How does a small helical protein hold on to a surface where positive charges, polar amides and greasy side chains sit side by side? Covering the greasy parts also takes water away from their polar neighbours, which then need new partners. That is the problem at this site on a glyoxalase from Tenacibaculum.

Here is the target: MISKKDIRPELNLSSLTPDENFQNKVLRPILKLQHDILILTFKNWSTKQKIKLTDINKDNFRELLEKSFSRNIVIRNLILGITIGQFTSEEFLVYQKNASEYNRRIFTMAKQRLFDSFDEIKKDNNS

And here is our starting minibinder, 63 residues long: MELLINMLKDNIEQLILTIKSYEYVTKELGLNSEEIREEYKEQIKEIINMIIEVIEDIIEELS

A model of the two together, with the target as the first chain:
Amino acid sequence: MISKKDIRPELNLSSLTPDENFQNKVLRPILKLQHDILILTFKNWSTKQKIKLTDINKDNFRELLEKSFSRNIVIRNLILGITIGQFTSEEFLVYQKNASEYNRRIFTMAKQRLFDSFDEIKKDNNS
Amino acid sequence: MELLINMLKDNIEQLILTIKSYEYVTKELGLNSEEIREEYKEQIKEIINMIIEVIEDIIEELS
Repeated sequence: MISKKDIRPELNLSSLTPDENFQNKVLRPILKLQHDILILTFKNWSTKQKIKLTDINKDNFRELLEKSFSRNIVIRNLILGITIGQFTSEEFLVYQKNASEYNRRIFTMAKQRLFDSFDEIKKDNNS
Repeated sequence: MELLINMLKDNIEQLILTIKSYEYVTKELGLNSEEIREEYKEQIKEIINMIIEVIEDIIEELS
């Protein structure tokens, strides 16, 4: 069979759908830009829900993230606002044509970014 | 359990606000296009689905 180089998916460069292209060129950069605000927003939301993040372990944090984004409209709308607020008008028009799919992608990437920041979230409040 | 109750409260408050917004926009402002109605229906369905999921989680916590 052909080498791993031949089966390695370089497909992201040449086979990206319009939705994957928007995700990678618009959504990911914005979520990276908004990293600090994303964390602060989630921490503030958690405080309003009376959740003690300082005592949470990683498995419970993963469960918290999944339930928060699937069960609470307020945190979902806050994360959407943080992301959409950084769009140009042109980007908003693109988003608008497939908002349901782009929302799902935003939530998935936001959850992963928060999960990857677990240690930062636990330690950050009192610097 | 307290987390689930708080999340349920948030969802219910948002549902009520969305329904009131729909009535205001369509009746007071007279903006009653098909696009506006469909947008509100989609928002309401999403919130209702989240309410149902939270209630199911509450029931599971009782067992």

Every structure and outcome here is a computed prediction, untested by experiment.

The binder's first helix lays Leu3 against the target's Gln49 and Ile51, and Met7 against its Trp45, Arg71 and Asn72. The second helix covers target Ile73 with Ile47 and Met50, and offers acidic side chains to target Lys67, Arg71 and Arg76. Each candidate is made from the best so far, the working design, and compared with it. Substitutions are always in the binder.

We begin with Asn11Ser/Asp57Trp, and predicted affinity decreases relative to the start. Asn11, on the first helix, hydrogen-bonds to the target backbone at Arg71 and Ile73, while Asp57, on the second, forms salt bridges with target Lys67 and Arg71. The candidate cannot be placed reliably on the target. Serine may fall short of that backbone, and tryptophan has no charge to offer.

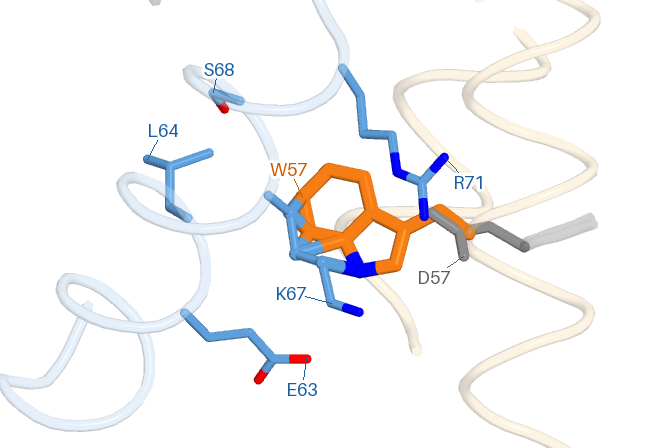
Asp57Trp is shown with the old side chain gray, the new one orange, and target residues, including Lys67 and Arg71, blue. Each close-up shows one of several predicted models, with close polar atoms joined by dashes; the text follows the consensus of the predictions, so the two can differ.

For Asp10Gln/Asp57Tyr, predicted binding is lower. Asp10, on the first helix, hydrogen-bonds to the target's Gln49 and Asn72 and rests against its Val74. No dependable arrangement emerges for the new side chains, but removing two acids beside a basic surface is a plausible cost.

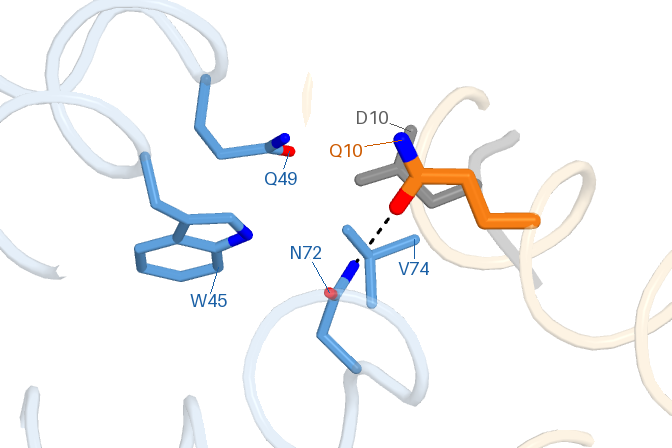
Asp10Gln is shown with target Trp45, Gln49, Asn72 and Val74.

The Glu2Tyr/Asp57Glu variant is modelled to bind worse. Tyrosine cannot keep the salt bridge from Glu2, at the start of the first helix, to target Lys50. Glutamate at 57 keeps its charge but carries it one carbon farther out. With the binding geometry uncertain, either could be responsible.

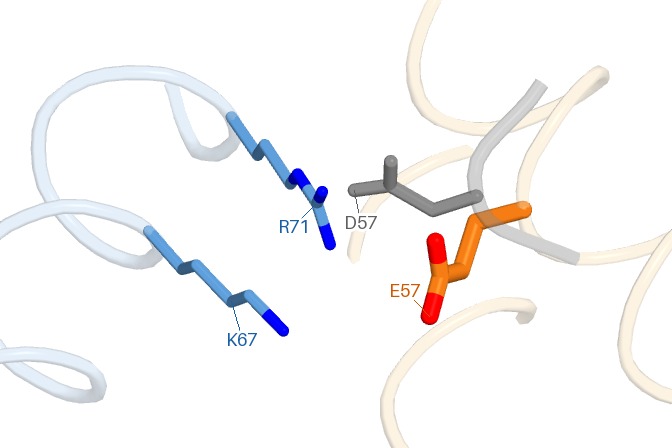
Asp57Glu appears beside target Lys67 and Arg71.

As far as predicted binding goes, Asn11Ile/Asp57Asn is detrimental. Isoleucine's side chain cannot hydrogen-bond to the target backbone as Asn11 does, and asparagine at 57 keeps aspartate's shape without the charge for salt bridges. Those are likely costs, although the complex is too poorly defined to show them.

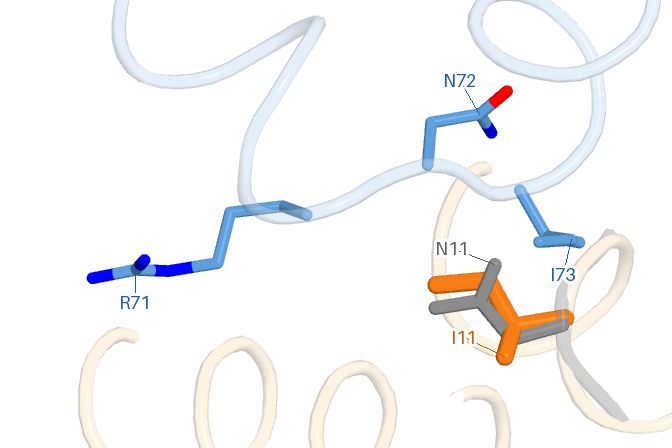
Asn11Ile is laid onto the earlier design's pose, near target Arg71, Asn72 and Ile73.

Leu3Thr/Met50His, in summary, is a predicted setback. Leu3 lies against target Gln49 and Ile51, and Met50 against target Asn72, Ile73 and Arg76. Both replacements are more polar, which may explain why the candidate finds no settled position. The starting sequence remains our working design.

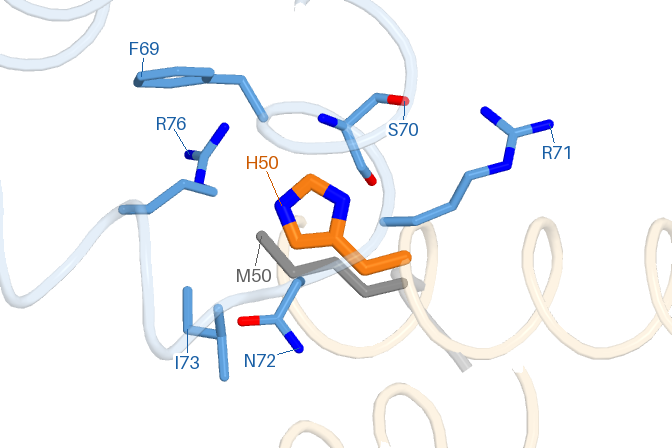
Met50His is shown with target residues including Asn72, Ile73 and Arg76.

Following Met7Phe/Asp10Glu, computed affinity increases. Phenylalanine keeps methionine's contacts with target Trp45, Arg71 and Asn72, and also reaches the target's Gln49 and Ser68. Glu10 has the same partners as Asp10. The contacts suggest that a broad, rigid ring fills this space more fully, though the two substitutions are not separated here. Both enter the working design.

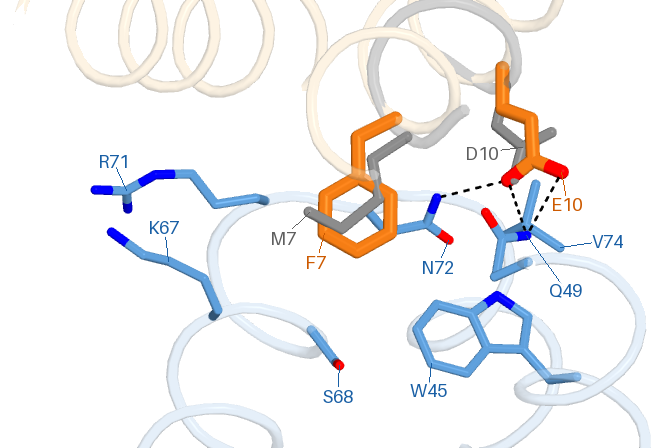
Met7Phe/Asp10Glu is shown with target Trp45, Gln49, Lys67, Ser68, Arg71, Asn72 and Val74.

For Gln14Met/Met50Gln, expected binding is much lower. Gln14 and Met50 touch target Ile73 from different helices, and Met50 also meets target Arg76. The new contacts cannot be read with confidence, but an amide at 50 may be a poor cover for isoleucine's hydrocarbon.

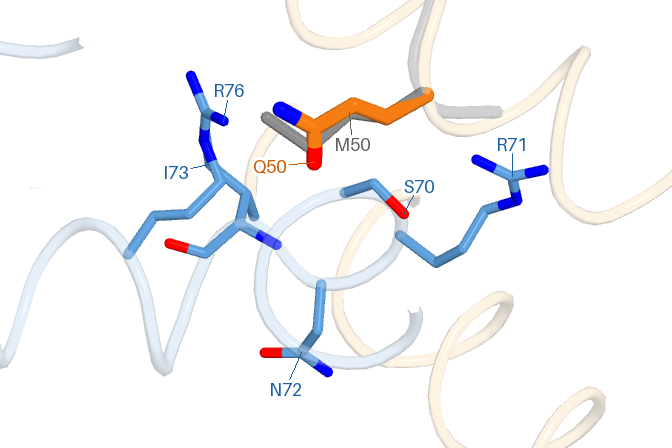
Met50Gln appears with target residues including Ile73 and Arg76.

The Met50Leu/Glu53Lys variant is predicted to bind better. Leucine keeps the contacts with target Ile73 and Arg76 and adds one with target Arg71. A turn along the second helix, Lys53 still lies against that arginine, but a salt bridge has become a pairing of like charges. Perhaps leucine's packing outweighs the repulsion, or perhaps the bridge was worth little. We carry both forward.

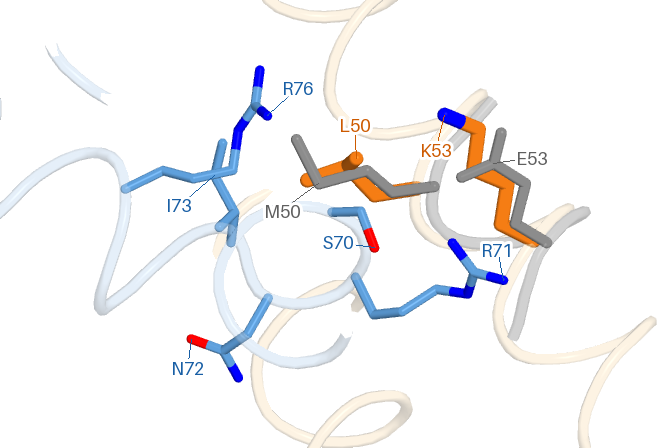
Met50Leu/Glu53Lys is shown with target residues including Arg71, Ile73 and Arg76.

As far as modelled binding goes, Leu3Ser/Glu10Arg is strongly detrimental. Serine has little with which to cover target Ile51. Arginine puts a long cation where an acid accepted hydrogen bonds from target Gln49 and Asn72. Either might unseat the first helix, and no trustworthy placement is found.

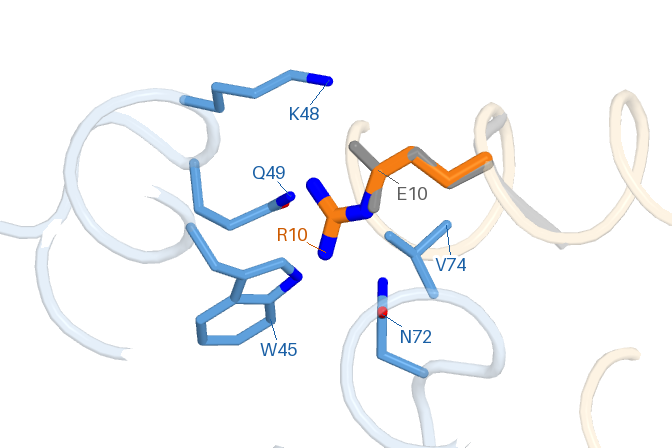
Glu10Arg is laid onto the earlier design's pose, near target Lys48, Gln49, Asn72 and Val74.

Phe7Gln/Glu10Asp amounts to a large predicted setback. In the working design, the ring touches target Trp45, Gln49, Lys67, Ser68, Arg71 and Asn72, whereas this candidate has no clear docking position. Aspartate at 10 has already made the same contacts as glutamate, so suspicion falls on losing the ring.

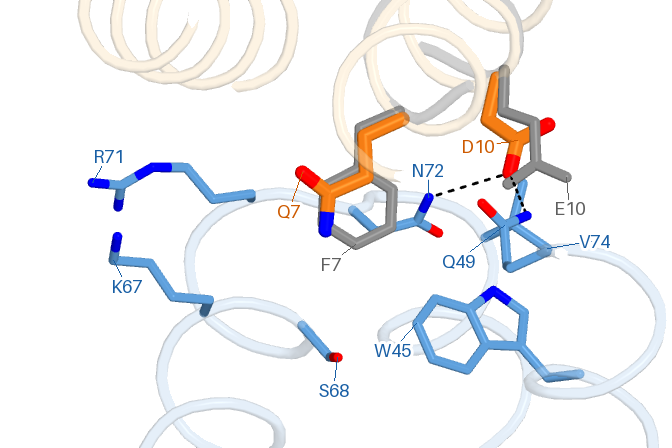
Phe7Gln/Glu10Asp appears with target residues including Trp45, Gln49, Arg71 and Asn72.

Following Leu4Glu/Glu10Asp, predicted affinity increases. Leu4, on the first helix, has no consistent target partner, but Glu4 forms a salt bridge with target Lys67. Asp10 keeps the hydrogen bonds to target Gln49 and Asn72, while binder Asn11 loses its packing against target Ile73. The new charge pair is the likeliest source of the gain. Both substitutions stay, and Asp10's presence here strengthens our suspicion about Phe7Gln.

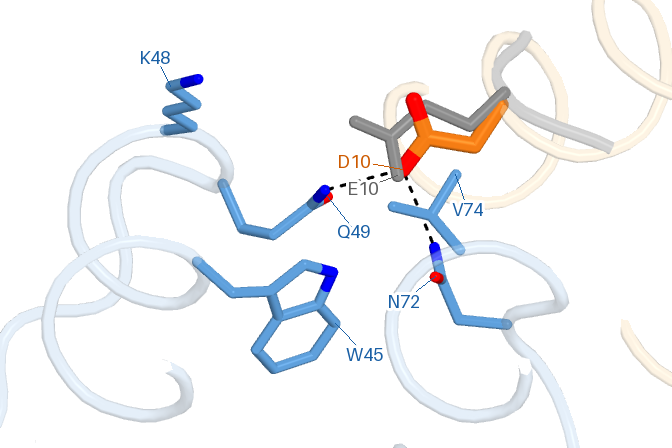
Glu10Asp is shown with target Trp45, Lys48, Gln49, Asn72 and Val74.

For Leu3Glu/Val54Gln, computed binding is far lower. Leu3 now touches target Ile51 and Lys67, and Val54, on the second helix, leans on target Arg71. Lysine and arginine have hydrocarbon stems, so even they can suit nonpolar neighbours. Two polar replacements may spoil that fit, though their own contacts are unresolved.

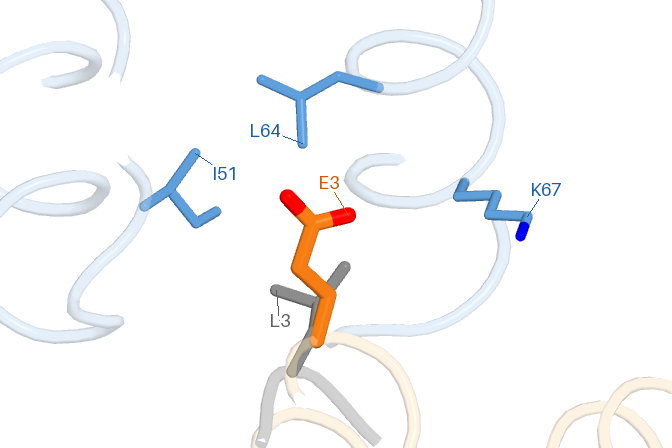
Leu3Glu appears beside target Ile51, Leu64 and Lys67.

The Glu13Lys/Lys53Gly variant is expected to bind better. Position 13, on the first helix, makes no lasting target contact before or after. Glycine at 53 removes the positive charge beside target Arg71, and its backbone hydrogen-bonds to that arginine, which also gains packing from binder Asp57. Glycine usually costs helix stability, but here it may give the arginine room to settle. Both join the working design.

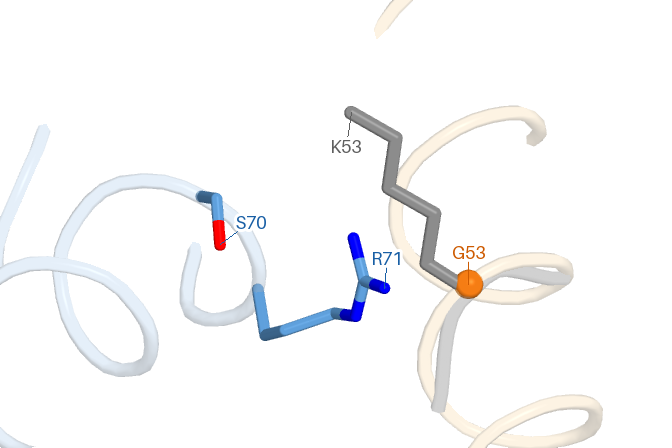
Lys53Gly is shown with target Ser70 and Arg71.

For predicted binding, Phe7Met/Gln14Gly is highly detrimental. Methionine still touches target Lys67, Arg71 and Asn72 but loses the target's Trp45, Gln49 and Ser68. Glycine at 14 gives up the contact with target Ile73. Binder Leu3 picks up target Gln49, apparently too little to offset thinner packing in two places.

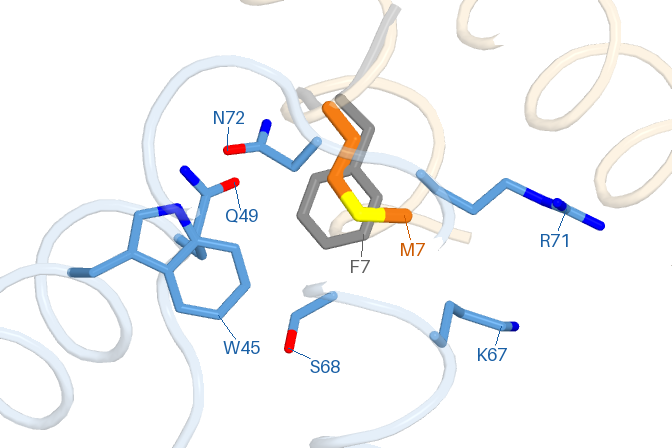
Phe7Met appears among target Trp45, Gln49, Lys67, Ser68, Arg71 and Asn72.

Leu3Glu/Asp10Glu, in short, is a large computed setback. Glu3 trades leucine's contact with target Ile51 for a salt bridge to target Lys67, while Glu10 keeps aspartate's partners. Glutamate at 10 has been tolerated before, so position 3 is the likelier cause. That lysine already has acidic partners on the binder, and another may not repay the lost hydrophobic contact.

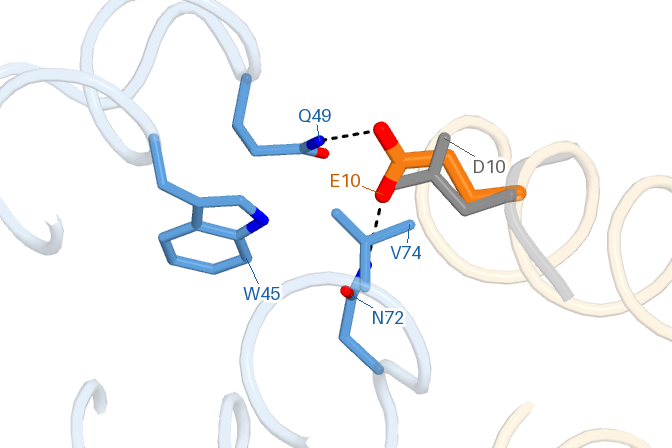
Asp10Glu is shown with target Trp45, Gln49, Asn72 and Val74.

Following Phe7Asn/Glu61Tyr, modelled affinity decreases sharply. Asparagine touches target Arg71 and hydrogen-bonds to target Asn72, but the ring's other contacts vanish. Near the end of the second helix, tyrosine loses Glu61's salt bridge to target Lys67 and finds no regular partner. Binder Leu3 also shifts from the target's Ile51 to its Leu64, and binder Asp10 gains packing on target Asn72. The lost ring and the lost charge may both matter.

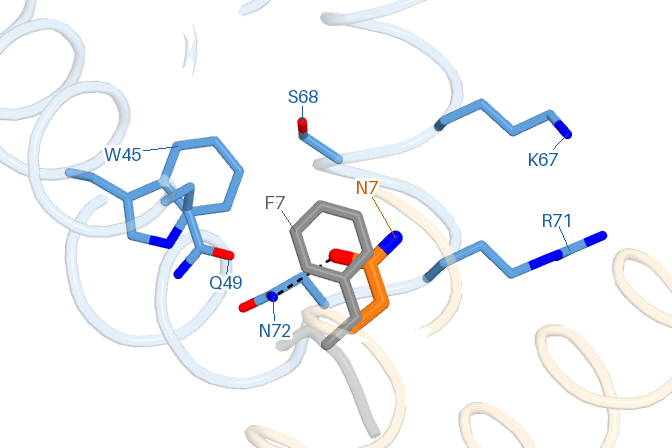
Phe7Asn appears among target Trp45, Gln49, Lys67, Ser68, Arg71 and Asn72.

For Asn11Arg/Asn49Asp, predicted binding is much lower. In the working design, Asn11 hydrogen-bonds to the target backbone at Arg71 and Ile73 and again rests against that isoleucine. Binder Asn49, on the second helix, has no persistent target contact. The candidate yields no reliable complex, plausibly because a bulky cation cannot fit where a small amide meets the backbone.

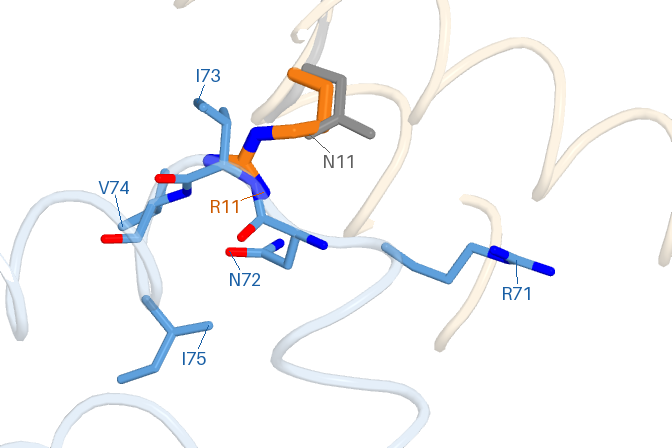
Asn11Arg is laid onto the earlier design's pose, near target Arg71, Asn72, Ile73 and Val74.

The best design overall therefore carries Leu4Glu/Met7Phe/Glu13Lys/Met50Leu/Glu53Gly, with position 10 back at aspartate. It is predicted to bind far better than the start, and its interface is modelled with confidence.

Here is its sequence: MELEINFLKDNIKQLILTIKSYEYVTKELGLNSEEIREEYKEQIKEIINLIIGVIEDIIEELS

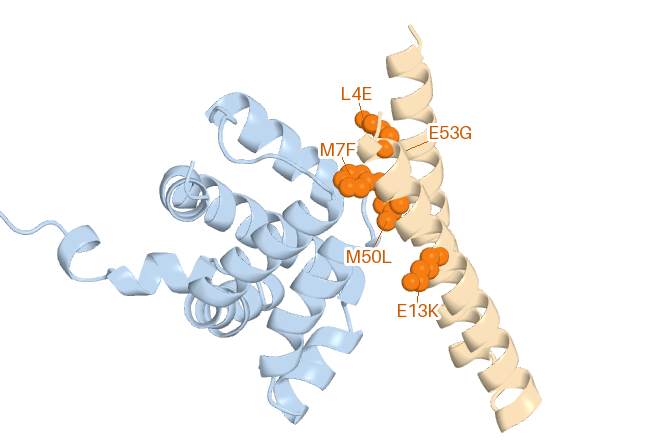
The whole final complex is shown with the target pale blue, the binder pale orange, and side chains that differ from the start as orange spheres.

So what does this target want from a binder? Our substitutions come in pairs, so preferences at single positions are inferences. On the first helix, the predictions favor phenylalanine at 7, spanning the target's Trp45, Gln49, Ser68 and Arg71, and leucine at 3 against its Ile51. They favor an acid at 10 for target Gln49 and Asn72, and a compact asparagine at 11 for the target backbone.

On the second helix, they favor leucine at 50, which joins binder Ile47 and Gln14 around target Ile73. Target Arg71 seems best served by glycine at 53, valine at 54 and aspartate at 57. Acids at 4 and 61 meet target Lys67, and one at 46 meets target Arg76.

The predictions disfavor candidates that put polar side chains at 3, 7, 50 or 54, put arginine at 10, or replace Asn11 or Asp57. Above all, they favor keeping the hydrophobic contacts intact and adding salt bridges around them.